# Fitting a nanobody to a helix and loop of YffB

The target is YffB, a small protein from Alphaproteobacteria. The site covers one face of a helix near its N-terminus, the loops on either side and the beginning of a strand. The binder is a nanobody, and each design was compared with the best design so far. Every gain or loss described here, like every structure, was computed rather than measured.

Target sequence: MVTLYGIKNCDTMKKAWSWLDAHEISYTFHDYRVSGIDKPKLEAWCRELGWEKVLNKGSTTFRELPEADRQGLDEKKAIALMLAQPTMIKRPVLDLGDRRILAFKPDVYAAAFSRAR

Starting nanobody: EVQLVESGGGLVQAGGSLRLFCAASGFTDDTGFMAWLRQAPGKRREWVATINYFGTPFYADSVKDRFTISRDNAKNTVSLQMNSLKPEDTAIYFCARKEEGGHARLPESYDYWGQGTQVTVSS

Folding the sequences together gives this model.
Amino acid sequence: MVTLYGIKNCDTMKKAWSWLDAHEISYTFHDYRVSGIDKPKLEAWCRELGWEKVLNKGSTTFRELPEADRQGLDEKKAIALMLAQPTMIKRPVLDLGDRRILAFKPDVYAAAFSRAR
Amino acid sequence: EVQLVESGGGLVQAGGSLRLFCAASGFTDDTGFMAWLRQAPGKRREWVATINYFGTPFYADSVKDRFTISRDNAKNTVSLQMNSLKPEDTAIYFCARKEEGGHARLPESYDYWGQGTQVTVSS
């Protein structure tokens, strides 16, 4: 099962979403603002990808944190921040079941779905 | 309860135009595909056009460049502008909706349907 994680009001989400639709990919959408995210799932993502790649330091939510909260980052602190405010999680995240793809690039998505067998 | 109500059908001469409207109500604020499909007498339902949440349209080859699908999420409406109509466009036109992505071209993939509106194109 393919799941697209993110938020509705984002240009990169529009690109990823429309790419999946144009290529007839079966998927469901998970809205961080509606459903948040499970702690075990976020922990698994951080183990797979590295918390530095999963945390979106460029997000307005992160930049508006108190300075003390932005300092001394490690995996445990990053996970706590993202659980409290899921808009700090990178978007989109494409969950293929066996692995996750961060961000959207058409050639990366195309390679992911062009498996021969 | 989800309801889809079509309007705007009618009789038009070949080469003419019609605009169909679909009002949707009763669904949660979930993202989904809205579509127009049609059924001519004695034929199976045929996909015409689909539009996703962001307004990206997809068209059957037979209507490409003549039909335009558009969507207003604030009003929960979808429209189909049909230009350069041909007698072979004569059909009952259905508004349809599906919740999950994928298989947009397959009529059987759609979960919700309106009752349809008749479009008749005379030569």

Residues are numbered sequentially along each chain, without an antibody numbering scheme.

All three of the nanobody's binding loops took part at the start. In CDR1, D29 formed a salt bridge with target K8, T31 rested against target K8 and W17, and F33 lay on target D21. CDR2 covered the helix through N52, F54, T56 and F58. CDR3 followed the target loop from E24 to Y27, largely through backbone hydrogen bonds, with binder R105 adding a salt bridge to target E24.

## The CDR1 face and the CDR3 tip

The first design changed F to Y at position 33 and H to S at position 103: a better binder, as predicted. Binder Y33 kept the ring against target D21 and added hydrogen bonds to target W17, D21 and Y27. Binder S103 only grazed target E24, giving up the histidine's hydrogen bonds to E24 and S26, while binder T31 gained contact with target F29. The new tyrosine hydroxyl plausibly suited this polar spot, though neither mutation was tested alone. Both were carried forward.

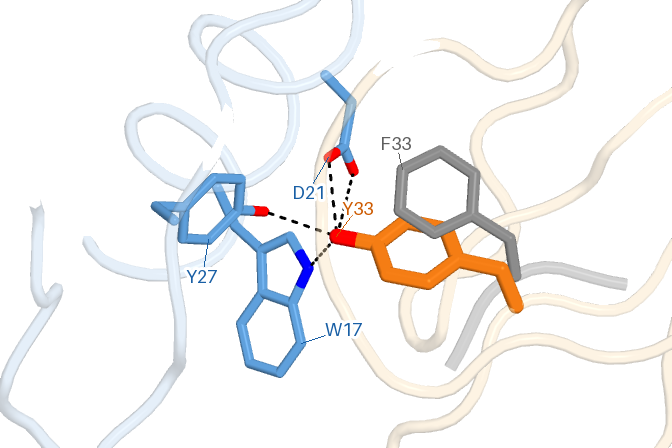
F to Y at position 33 beside target W17, D21 and Y27, with the old side chain in gray, the new one in orange and target residues in blue. Here and below, any dashes link polar atoms that lie close in one sampled model; the text follows the consensus of the predictions, so the two can differ.

Modeling suggested that, upon changing Y to L at position 33 and G to Y at position 102, the binder lost much of its affinity. It could not be placed reliably, so its new contacts are unknown. Leucine lacks the hydroxyl of Y33, and a bulky tyrosine may have disturbed the backbone hydrogen bond between binder G102 and target I25.

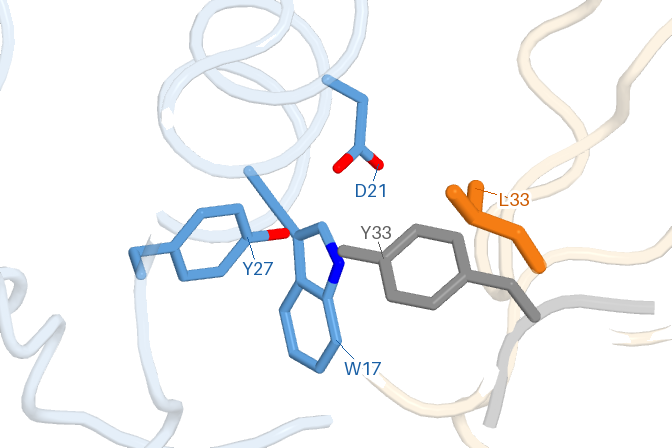
Y to L at position 33, with target W17, D21 and Y27.

The model said that T to F at position 31 with F to S at position 54 greatly weakened the interface. No trustworthy complex emerged. Binder F54 had lain across target K8, M13, K14 and W17, whose carbon-rich side chains a small, polar serine could hardly cover. Phenylalanine may also have been too large for the place binder T31 occupied against target K8, W17 and F29.

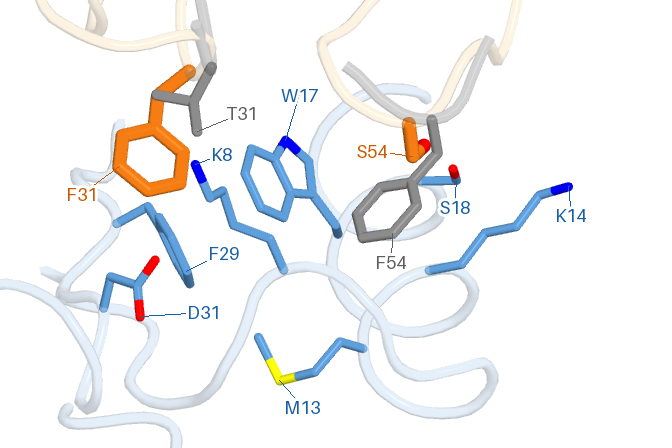
T to F at position 31 and F to S at position 54, with target residues including K8, M13, K14, W17 and F29.

The binder was next modified by S to Y at position 103, and its predicted affinity fell. Where serine had scarcely reached target E24, tyrosine pressed against both D21 and E24. Binder G101 gained a backbone hydrogen bond to target S26, but binder G102 lost its bond to target I25 and binder E100 left target T28. The extra packing seems to have cost CDR3 its fit along the target loop.

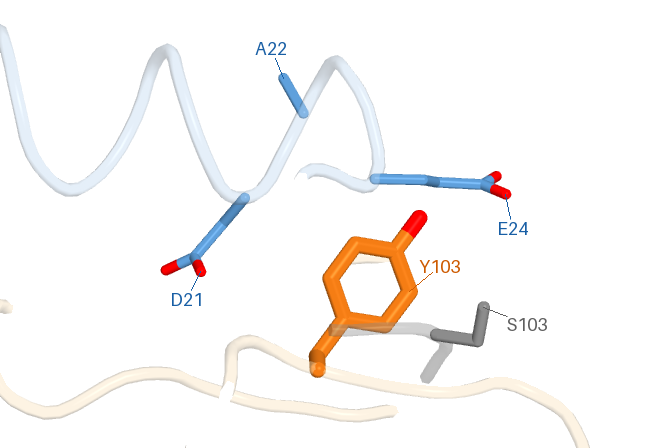
S to Y at position 103, near target D21, A22 and E24.

## CDR2 and the target helix

Honestly, the mutant with N to M at position 52 and G to I at position 101 looked like a big step backward in the prediction. Its position on the target was unresolved. Binder N52 had hydrogen-bonded to target S18 and D21, a job methionine is poorly equipped for. Branched isoleucine may also have strained the backbone where binder G101 had paired with target Y27.

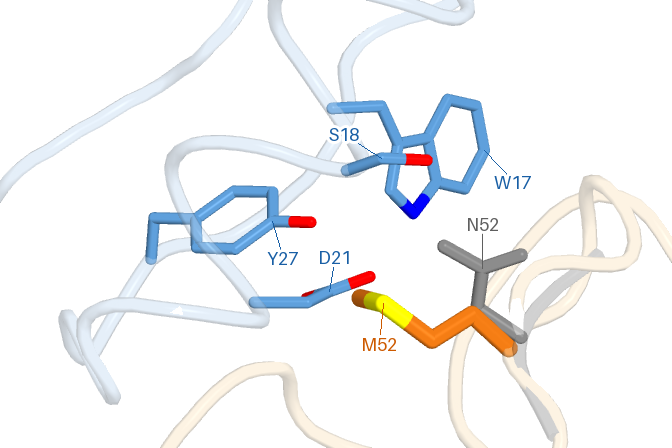
N to M at position 52, with target W17, S18, D21 and Y27.

Next came F to L at position 54 and T to Q at position 56: a far worse predicted binder. With no dependable structure, only the old contacts offer clues. Leucine is hydrophobic but lacks the broad ring that had covered target M13 and W17, and glutamine may have been too long to reproduce the close hydrogen bond from binder T56 to target S18.

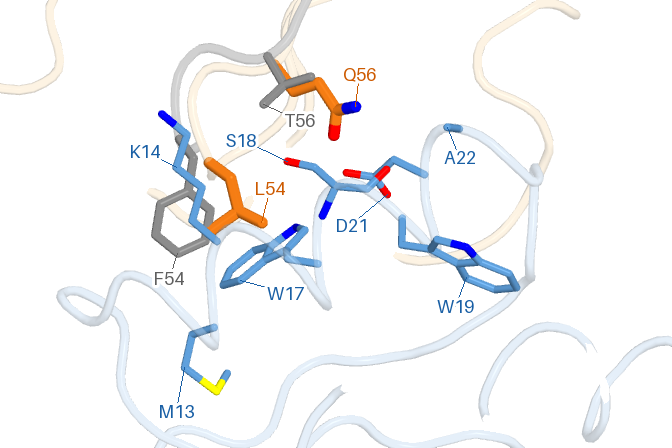
F to L at position 54 and T to Q at position 56, along target M13, K14, W17 and S18.

With Y to W at position 53 and E to D at position 100, modeling suggested a steep loss of affinity. The binding geometry was left uncertain. Binder Y53 had leaned on target K8 and W17 and hydrogen-bonded to target N9, while binder E100 had touched target T28. Tryptophan adds bulk and removes the hydroxyl, and aspartate shortens the reach, so either could have been responsible.

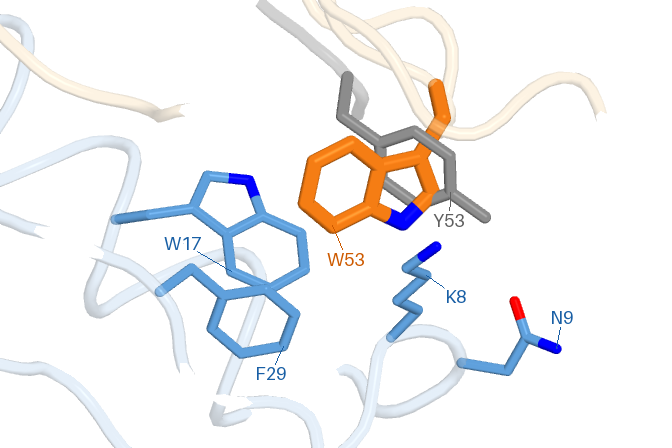
Y to W at position 53, beside target K8, N9, W17 and F29.

According to the model, T to R at position 56 severely weakened the interface. No convincing placement remained, and here a single mutation was responsible. Threonine had both nestled against target S18 and hydrogen-bonded to it. A long, charged arginine probably did not fit so close to the helix, and nearby target K14 may have repelled it.

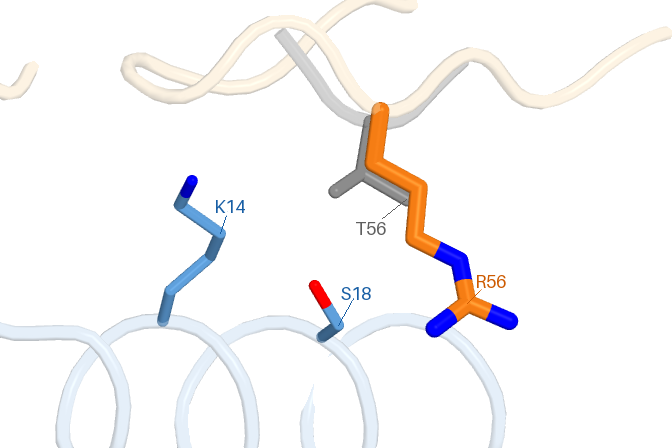
T to R at position 56, with target K14 and S18.

When the binder was changed from Y to F at position 53, its computed affinity dropped. The ring still touched target K8, but the hydrogen bond to target N9 and the contact with target W17 disappeared. Since only a hydroxyl separates these side chains, that group likely helped hold the ring in position as well as supplying a polar contact.

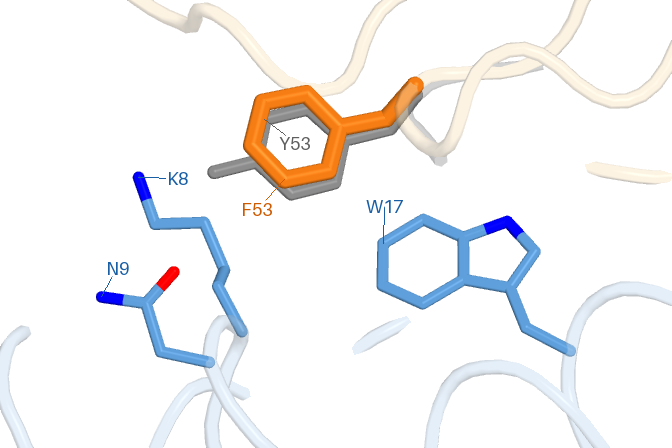
Y to F at position 53, near target K8, N9 and W17.

The mutant combining F to S at position 54 with G to F at position 102 looked like a major setback in the model. It had no reliable bound arrangement. Serine again removed the ring from the patch around target M13 and W17, while phenylalanine added bulk where the binder's backbone had met target I25. Their separate effects could not be untangled.

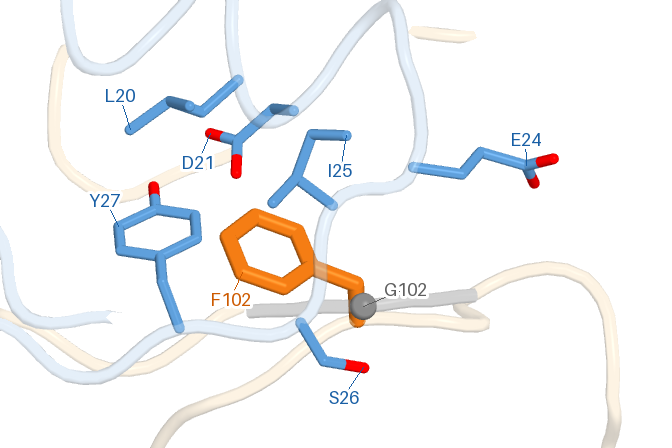
G to F at position 102, with target L20, D21 and E24 through Y27.

## CDR3 and the end of the helix

Then came A to L at position 104: a better binder, by the prediction. In the best design so far, alanine had only brushed target E24, whereas leucine reached target D21 and settled against it. The longer side chain probably filled spare room at the end of the helix, since even an acidic residue offers some carbon surface for packing. L104 was kept alongside Y33 and S103.

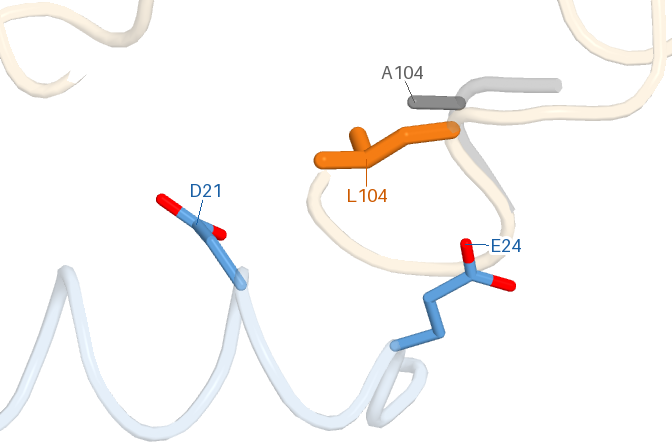
A to L at position 104, beside target D21 and E24.

Modeling suggested that, upon changing F to Y at position 58 and G to R at position 101, the binder gained affinity. Binder Y58 stayed against target D21 and A22 and added a hydrogen bond to the backbone of target S18. Binder R101 lay against target Y27, replacing glycine's backbone hydrogen bond.

There were costs: binder Y33 lost its hydrogen bonds to target W17 and Y27, and binder E100 lost contact with target T28. The new interactions apparently outweighed these, though neither mutation can take the credit alone. Both joined the best design so far.

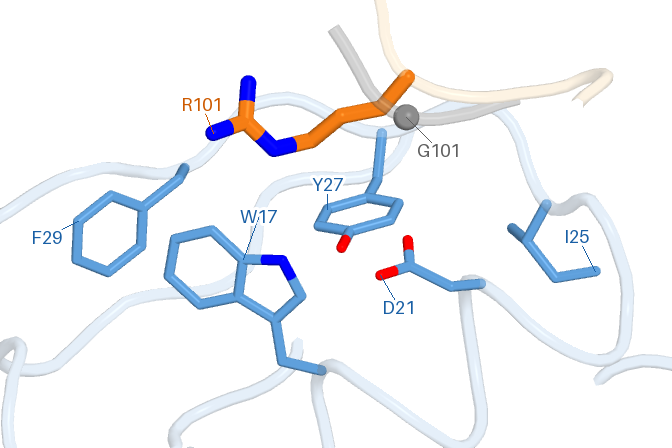
G to R at position 101, with target W17, D21, I25, Y27 and F29.

The model said that L to N at position 104 with R to N at position 105 left the interface much weaker. It could not settle on a complex. Binder L104 had covered target D21, R105 had formed the salt bridge to target E24, and both had made backbone hydrogen bonds with E24. Short, neutral asparagine probably replaced neither the hydrophobic surface nor the charge.

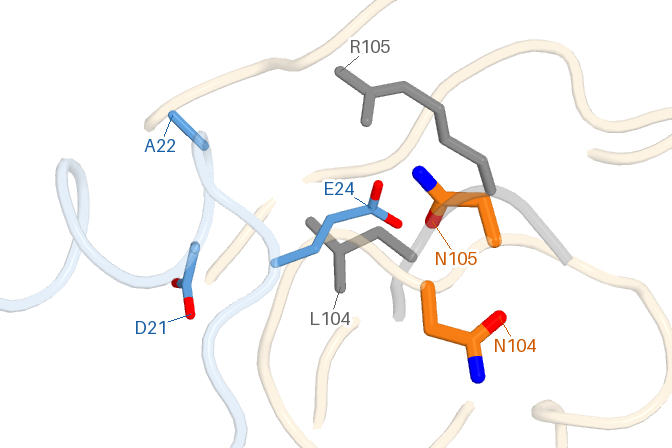
L to N at position 104 and R to N at position 105, near target D21, A22 and E24.

The binder was then altered by N to L at position 52 and L to K at position 104, and its expected affinity fell sharply. The new contacts could not be assigned with confidence. Leucine is close to asparagine in size, but its side chain cannot hydrogen-bond to target S18 and D21. Lysine might seem a good partner for the target's acidic D21 and E24, but any such benefit did not rescue the pair.

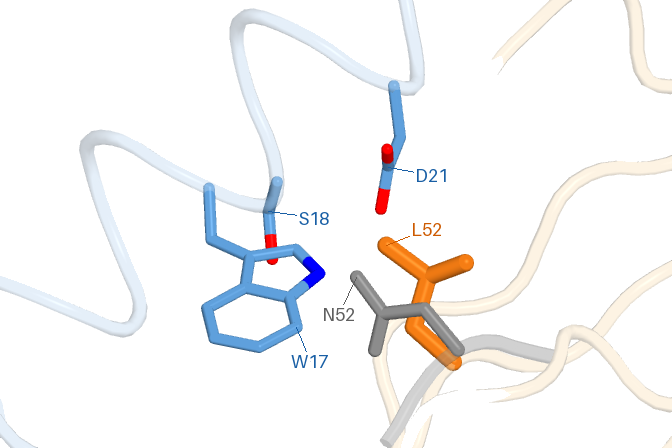
N to L at position 52, with target W17, S18 and D21.

Frankly, the mutant with Y to V at position 33 and R to W at position 101 looked far poorer in the prediction. No credible placement was found. Valine has neither the reach nor the hydroxyl that binder Y33 had used at target D21, and rigid tryptophan may not have lain along target Y27 as flexible arginine did.

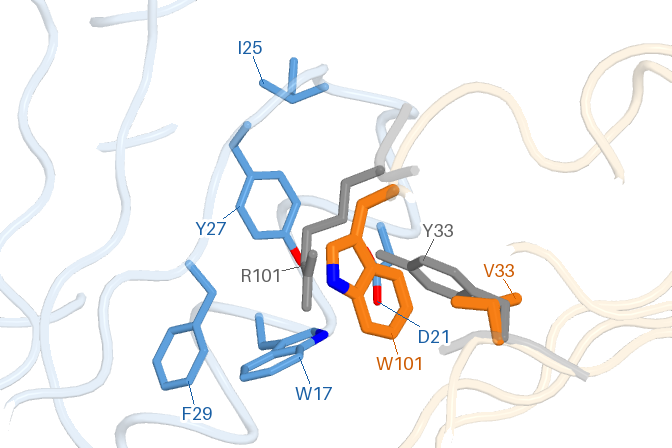
Y to V at position 33 and R to W at position 101, with target W17, D21, I25, Y27 and F29.

Another design paired R to S at position 101 with R to N at position 105: a much worse binder in the model. Binder S101 still touched target Y27 and hydrogen-bonded to its backbone, and binder Y33 regained its own bond to Y27. Binder N105, however, hardly reached target E24, losing the salt bridge, packing and backbone hydrogen bond. That loss is the likelier explanation, although both mutations removed positive charge near an acidic surface.

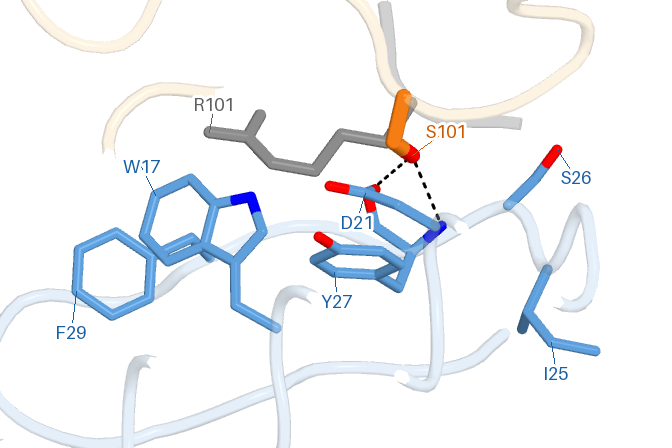
R to S at position 101, with target residues including I25, S26 and Y27.

## The patch around target M13 and W17

After F to Y at position 54 and G to F at position 102, modeling pointed to a large loss of affinity. Binder Y54 stayed on target M13, K14 and W17, reached target K8 and hydrogen-bonded to its backbone. Binder F102 rested on target S26, where glycine had only skimmed the loop, and binder Y33 regained its bond to target Y27. These apparent gains do not explain the result.

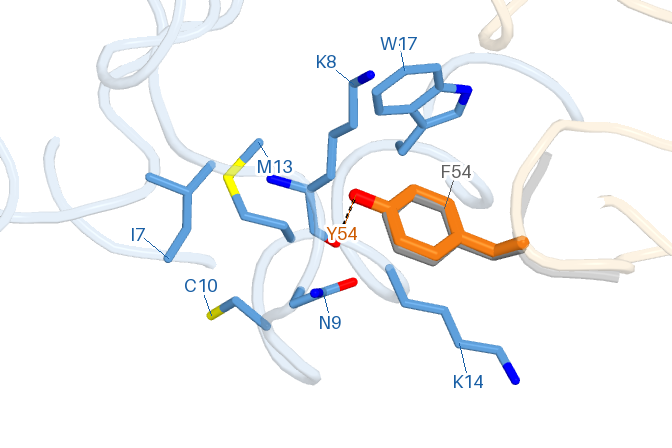
F to Y at position 54, with target residues including K8, M13, K14 and W17.

The model indicated that Y to F at position 33 with F to A at position 54 weakened the interface substantially. Binder F33 stayed against target D21 but lost the hydrogen bond, and binder A54 touched only target K14, abandoning M13 and W17. Packing also disappeared between binder T31 and target W17, and between binder R105 and target E24. Uncovering the hydrophobic patch probably hurt, and the missing hydroxyl may have added to it.

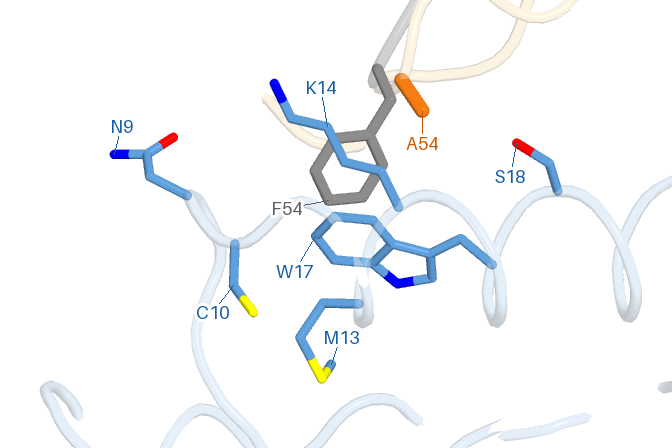
F to A at position 54, with target N9, C10, M13, K14, W17 and S18.

## The whole interface

The best design overall combined F to Y at position 33, F to Y at position 58, G to R at position 101, H to S at position 103 and A to L at position 104. It was predicted to bind far better than the start, and its interface was modeled with confidence.

Final nanobody: EVQLVESGGGLVQAGGSLRLFCAASGFTDDTGYMAWLRQAPGKRREWVATINYFGTPYYADSVKDRFTISRDNAKNTVSLQMNSLKPEDTAIYFCARKEERGSLRLPESYDYWGQGTQVTVSS

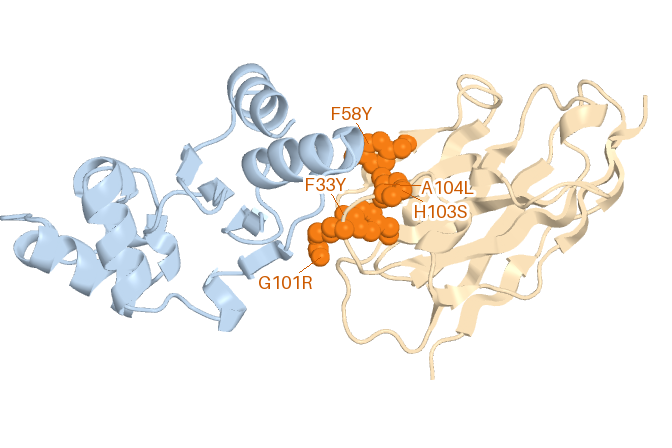
The whole final complex, with the target in pale blue, the binder in pale orange and side chains that differ from the start as orange spheres.

On the hydrophobic part of the helix, the predictions favor phenylalanine at binder position 54, covering target M13, K14 and W17. Every design that replaced it fared far worse, though each carried a second mutation. Beside it, binder T31 and Y53 cover target K8 and W17, and the hydroxyl of Y53 appears worth keeping.

Around target S18 and D21, they favor side chains that can hydrogen-bond: compact ones at binder positions 52 and 56, and tyrosines at 33 and 58 that also provide packing. In CDR3, they favor leucine at 104 against target D21 and arginine at 105 paired with target E24. The best design also placed arginine at 101 along target Y27 and a small serine at 103, hydrogen-bonded to target E24.

The predictions argue most directly against arginine at binder position 56, tyrosine at 103 and phenylalanine at 53. Paired mutations also caution against aliphatic residues at 33, hydrophobic ones at 52, aromatic ones in place of G102 and asparagine at 105. Added contacts alone did not ensure better predicted binding, so a larger side chain has to be judged together with what happens to its neighbors.